The target is a pyridoxamine 5'-phosphate oxidase putative domain-containing protein from Actinomycetota.

Target sequence: MSVRIDPTQVAGAVARRPFAYVITVSSDDGPHVRAVVAQWLGESFVARVGRRTTNNVEETGTATIVWPPLSVGERRHEYDDHTVIADCSAKCRDNGDSHELTAKPKGAVWHRPAK

Starting binder sequence: DDDLERILKIQEALRIVIEYLQADAGPPRPFDIDARQRGNNLYMRVRDVRDDSYTLIVADLDTGEFRIIASR

All structures and effects described here are computed predictions, not measurements.

The first step is Arg15Ala, in the binder's first helix, and it is predicted to weaken binding. Arg15 lies against target Ile85 and His111 and hydrogen-bonds to the histidine. Alanine only grazes Ile23, Val66 and Ile85, so it probably lacks the necessary reach. The starting sequence remains the working design.

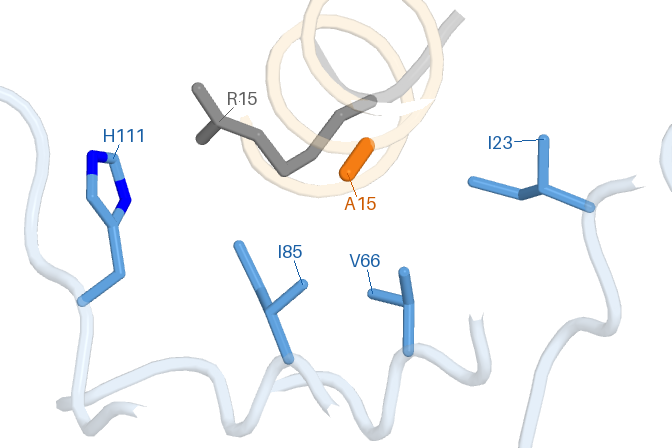
Arg15Ala near target Ile23, Val66, Ile85 and His111, with the old side chain gray, the new one orange and target residues blue. In every panel, a dashed line is a polar contact in that particular model; the discussion ignores those that don't recur across predictions.

Gly26Val, Phe31Met, Arg36Ala and Leu42Gly together give a much poorer predicted binder and are discarded. The variant cannot be placed reliably on the target. Of the original residues, Phe31 in the binder's first strand is the most engaged, resting on target Tyr21 and pairing its backbone with Ala35, but any of the edits could be responsible.

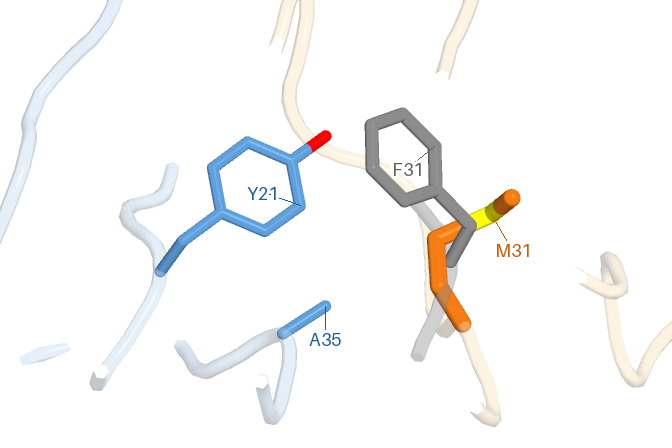
Phe31Met, laid onto the earlier pose, beside target Tyr21 and Ala35.

With Leu8Arg and Arg15Lys, the helix edits yield a better predicted binder, which becomes the working design. Lys15 keeps the packing on target Ile85 but leaves His111, which now hydrogen-bonds to binder Glu19. Position 8 has no lasting target contact before or after, and this step alone cannot separate the edits.

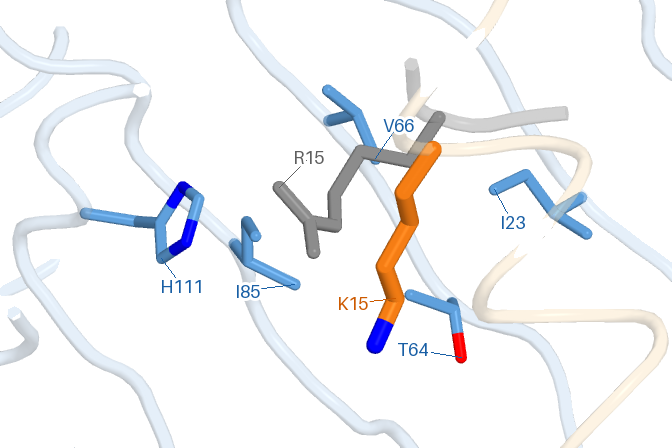
Arg15Lys among target Ile23, Thr64, Val66, Ile85 and His111.

Gly26Ser in a loop and Ala35Ser in the first strand are together expected to hurt, and neither is kept. Ser26 merely brushes target Ser71 and Val72. Ser35 retains alanine's contacts with target Pro31 and adds a hydrogen bond to its backbone. Meanwhile binder Leu14 gains Pro31 and Ile10 loses Val25. An added hydrogen bond does not guarantee a better interface.

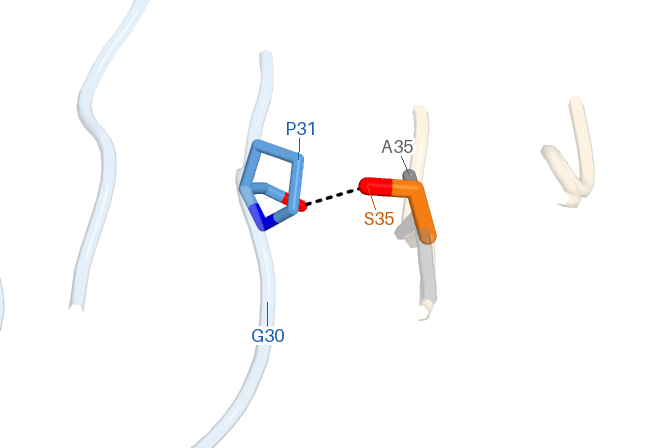
Ala35Ser beside target Gly30 and Pro31.

Phe31Val is predicted to weaken binding, so phenylalanine stays. Both residues touch target Tyr21, but the small, branched valine presumably covers the ring less well.

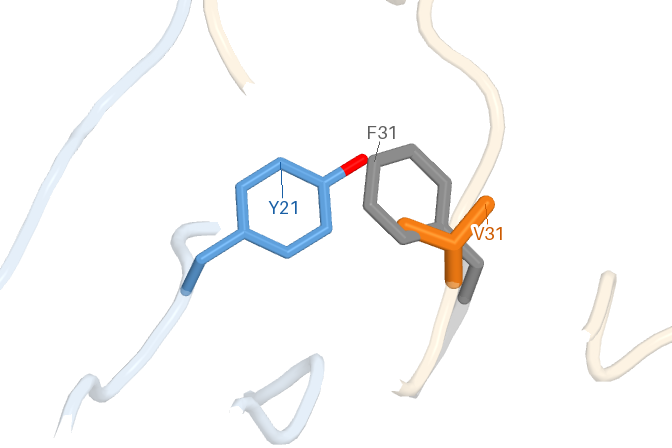
Phe31Val beside target Tyr21.

The variant carrying Pro28Tyr and Ala35Thr is expected to be a far weaker binder and is dropped. Its position on the target is uncertain. Binder Pro28 had nestled against target Phe19 and Pro68, and binder Ala35 against Pro31. Larger side chains might crowd either site, and replacing proline also frees the loop's backbone.

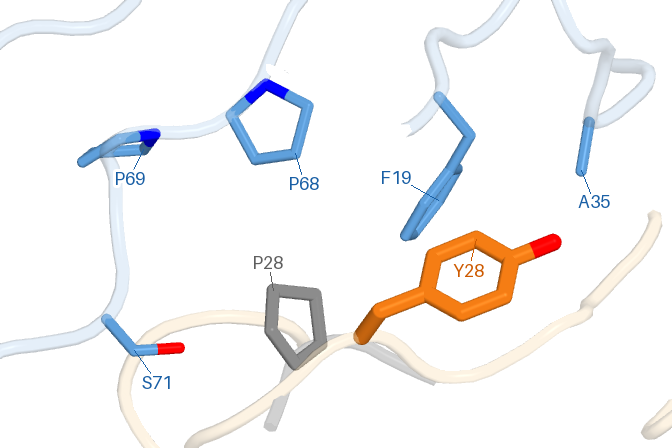
Pro28Tyr, laid onto the earlier pose, near target Phe19, Ala35, Pro68, Pro69 and Ser71.

Combining Lys15Asn with Ile18Met produces a poorer predicted binder, and the working design stands. The binder shifts, with Asn15 hydrogen-bonding to target Thr83 instead of packing on Ile85. Met18 keeps Tyr21 but loses the isoleucine's contacts with Ile23 and Val33. Binder Glu19 also gives up its hydrogen bonds to Thr83 and His111. New contacts elsewhere, including a salt bridge from binder Arg36 to Asp29, apparently do not compensate.

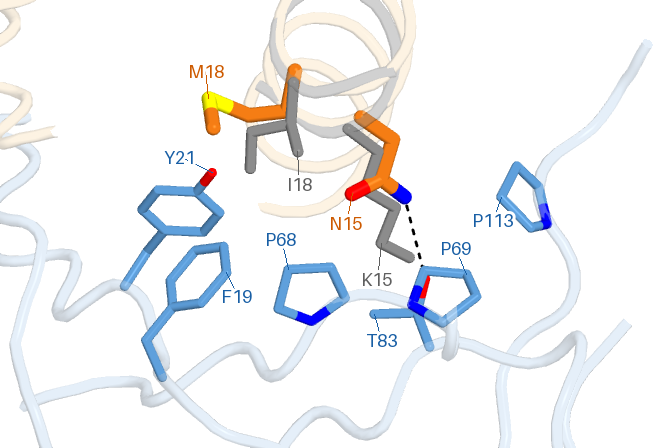
Lys15Asn and Ile18Met, with the old binder laid onto the new pose, near target Phe19, Tyr21, Pro68, Pro69, Thr83 and Pro113.

Gln11His with Phe31Met is expected to hurt severely and is set aside. No dependable binding arrangement emerges. The edits replace the helix residue lying on target Val25 and the ring lying on Tyr21, and their effects cannot be told apart.

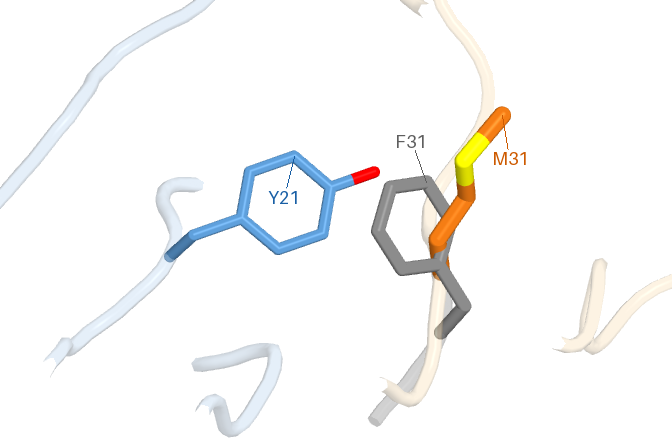
Phe31Met beside target Tyr21.

Phe31Tyr on its own is a poorer predicted binder, and it is not adopted. The change adds only a hydroxyl, yet the ring now just skims target Tyr21 and residues 33 to 35. In this background, tyrosine seems to sit less snugly.

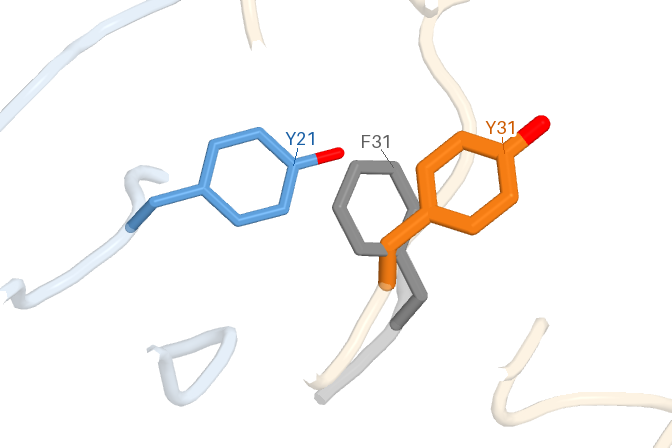
Phe31Tyr next to target Tyr21.

Gln11Gly is predicted to weaken binding greatly, so glutamine is retained. Packing on target Val25 gives way to a faint contact with Ile23. Farther off, binder Glu19, Pro30 and Asp32 lose contacts with target His111, Phe19 and Ala35, respectively. Glycine has no side chain and tends to destabilize helices, which could explain such widespread loosening.

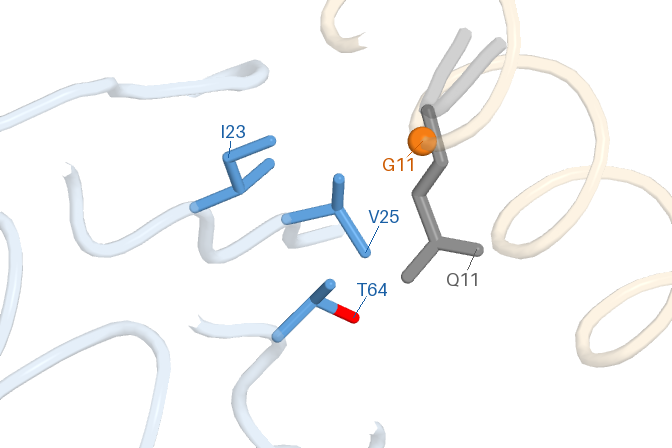
Gln11Gly near target Ile23, Val25 and Thr64.

Arg29Ile and Ala35Trp together make a much poorer predicted binder and are rejected. The model finds no convincing placement. Arg29, in the binder's loop, had bonded to target Tyr21 through its backbone, which isoleucine could in principle also do. Tryptophan's bulk against target Pro31 is therefore the more suspect change, though it is not tested alone.

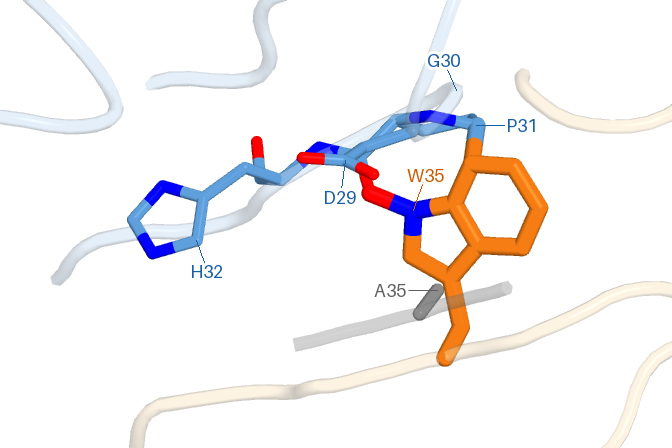
Ala35Trp beside target Asp29, Gly30, Pro31 and His32.

The reversal Lys15Arg is predicted to strengthen binding and enters the working design. Arginine keeps target Ile85 and recovers its packing and hydrogen bond with His111, while binder Glu19 loses its bond there. The long chain and flat, polar tip appear to suit this mixed surface. The design now differs from the start only by Leu8Arg, which implies that this edit supplied the earlier gain, although contacts do not show how.

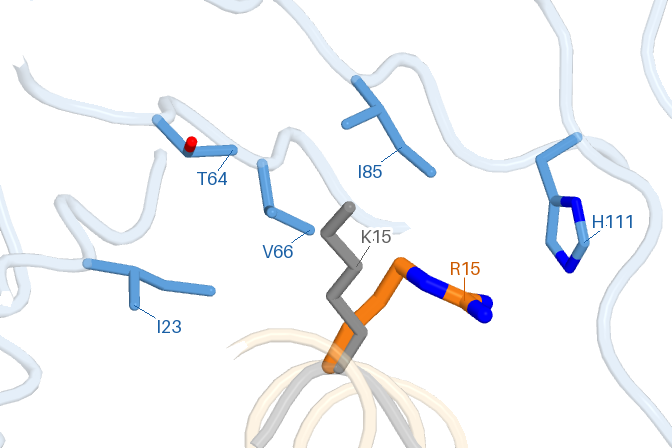
Lys15Arg surrounded by target Ile23, Thr64, Val66, Ile85 and His111.

Ile7Lys, early in the first helix, is expected to help and is carried forward. Lysine's hydrocarbon stem packs on target Val25 as isoleucine did, while binder Arg29 loses its backbone bond to Tyr21. These contacts do not account for the gain.

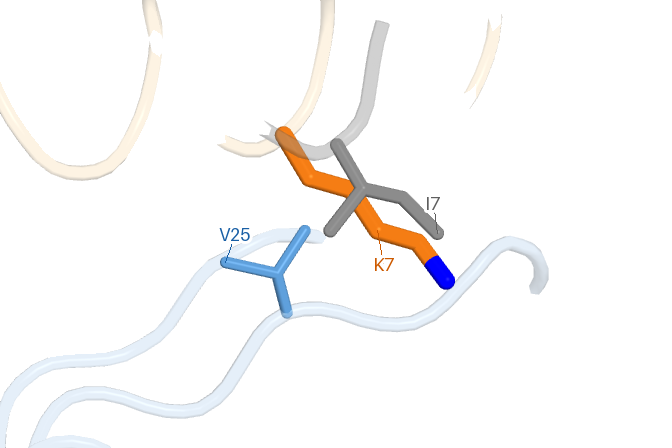
Ile7Lys beside target Val25.

With Asp32Pro, the design is expected to be a far weaker binder, and the edit is abandoned. The complex has no well-defined arrangement. Asp32 had packed on target Arg34 and hydrogen-bonded to the backbone of Ala35. Proline lacks both a polar side chain and a backbone NH, and it probably distorts the strand that pairs with the target.

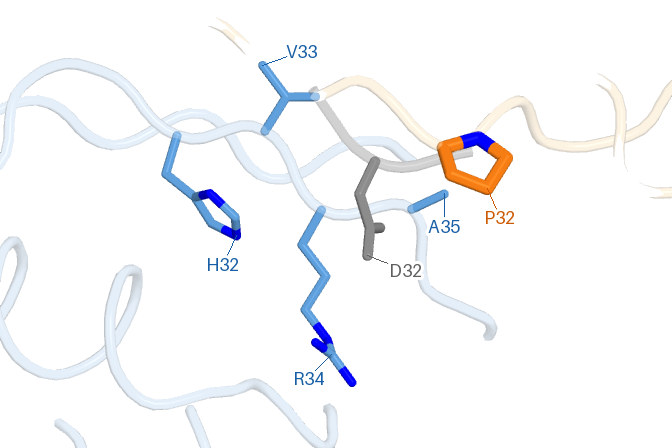
Asp32Pro alongside target His32, Val33, Arg34 and Ala35.

Phe31Tyr and Asp32Asn together are predicted to strengthen binding, and both join the working design. Tyr31 now rests on target Tyr21, while Asn32 preserves aspartate's contacts with Arg34 and Ala35. Binder Lys7 gains a salt bridge to Glu59, which binder Asp3 also approaches, and Glu19 regains His111. Arg15's packing on His111 and the strand's hydrogen bonds to His32 are lost. Since tyrosine alone was unfavorable earlier, asparagine or the changed background may make the difference.

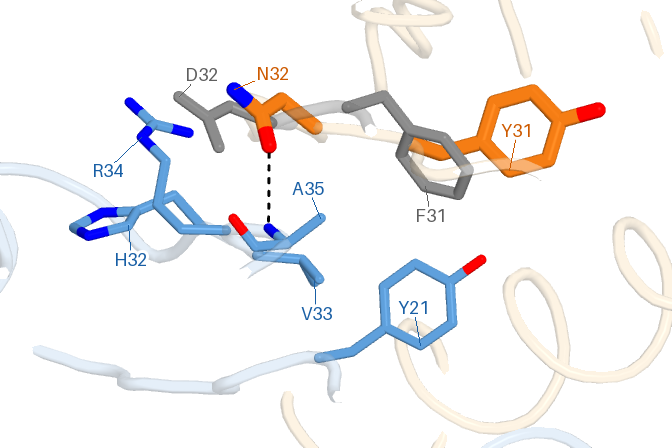
Phe31Tyr and Asp32Asn near target Tyr21, His32, Val33, Arg34 and Ala35.

Arg15Ile with Asn32Tyr is expected to hurt, leaving the working design unchanged. Ile15 reaches more of the hydrophobic patch, touching target Ile23, Val66 and Ile85. Tyr32 packs on and hydrogen-bonds to Arg34 but forfeits the bond to Ala35's backbone. The strand gains bonds elsewhere, yet binder Lys7 loses Ser26 and its salt bridge to Glu59. The extra nonpolar contact seems not to repay these losses.

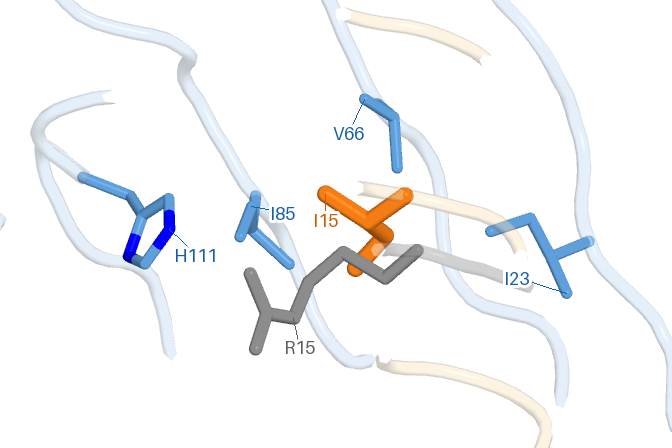
Arg15Ile among target Ile23, Val66, Ile85 and His111.

Arg6Leu, Ala23Arg, Gln37Pro and Val49Leu together give a better predicted binder, and all are kept. Pro37, in the first strand, packs on target Asp28 and Pro31, where glutamine had no sustained contact. Leu6 and Arg23 make no stable contact, Leu49 only grazes target Ala35, and Tyr31 loses its packing on Tyr21. The proline is a plausible contributor, but its effect is not isolated.

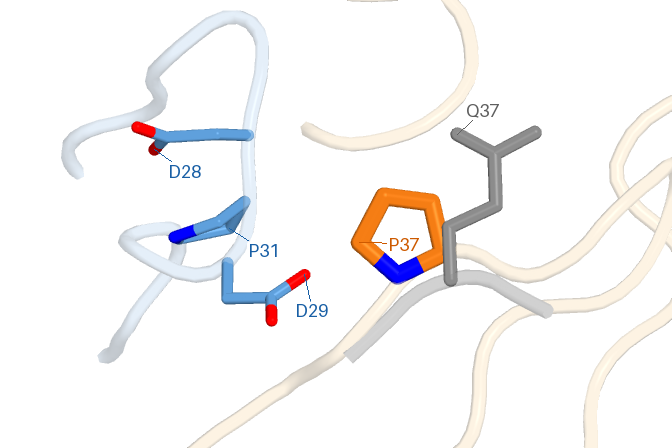
Gln37Pro beside target Asp28, Asp29 and Pro31.

Asp3Glu, near the start of the first helix, leaves predicted binding essentially unchanged and is not taken up. The longer side chain reaches target Ser27 but still holds a negative charge near Glu59.

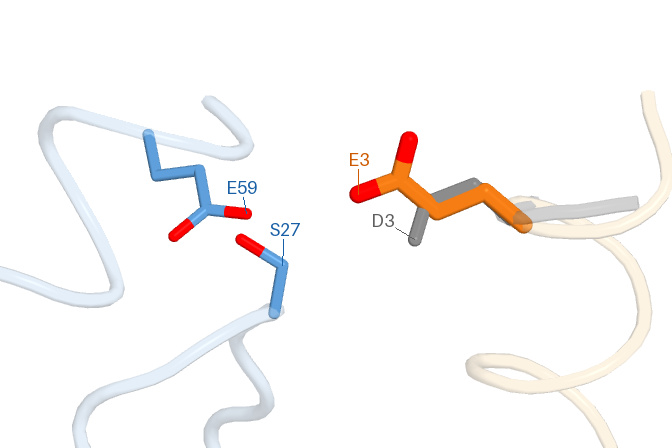
Asp3Glu near target Ser27 and Glu59.

The best design carries Arg6Leu, Ile7Lys, Leu8Arg, Ala23Arg, Phe31Tyr, Asp32Asn, Gln37Pro and Val49Leu. It is expected to be a much stronger binder than the start, and its interface is modelled with confidence.

Final binder sequence: DDDLELKRKIQEALRIVIEYLQRDAGPPRPYNIDARPRGNNLYMRVRDLRDDSYTLIVADLDTGEFRIIASR

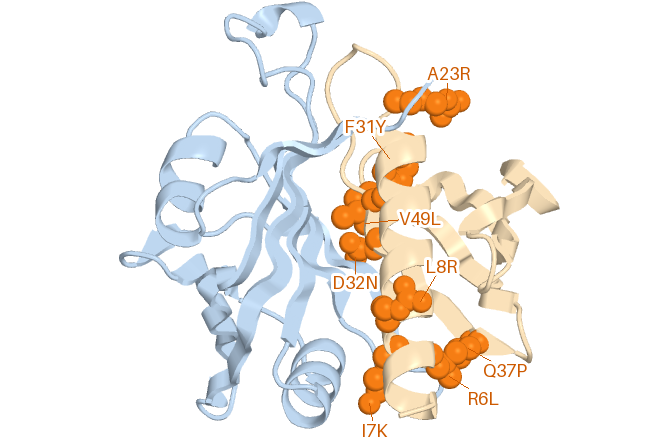
The final complex, with the target pale blue, the binder pale orange and side chains that differ from the start shown as orange spheres.

The predictions favor a binder that lays a helix across the target's sheet and pairs a strand with its edge. On the helix, nonpolar Ile10, Leu14 and Ile18 cover target Tyr21, Ile23, Val25, Pro31 and Val33. Around them belong long side chains with polar ends: Lys7 by Val25 and Glu59, Gln11 by Thr64, Arg15 on Ile85, Glu19 by Thr83 and His111, and Gln22 by Tyr21. In the loop, compact Pro28 and Pro30 meet target Phe19.

Along the strand, the favored designs keep backbone pairing at Ile33 and Ala35, with a small side chain at 35. They have an aromatic residue at 31, although its contact with target Tyr21 varies, and a short polar one at 32 that bonds to target Ala35. In the best design, binder Asp34 pairs with target Arg34 and Arg52, Pro37 rests on Pro31, and Arg38 pairs with Asp29.

The predictions argue most clearly against glycine at binder position 11 and proline at 32, followed by alanine at 15 and valine at 31. Larger residues at 35 also look risky, though they appear only alongside other edits.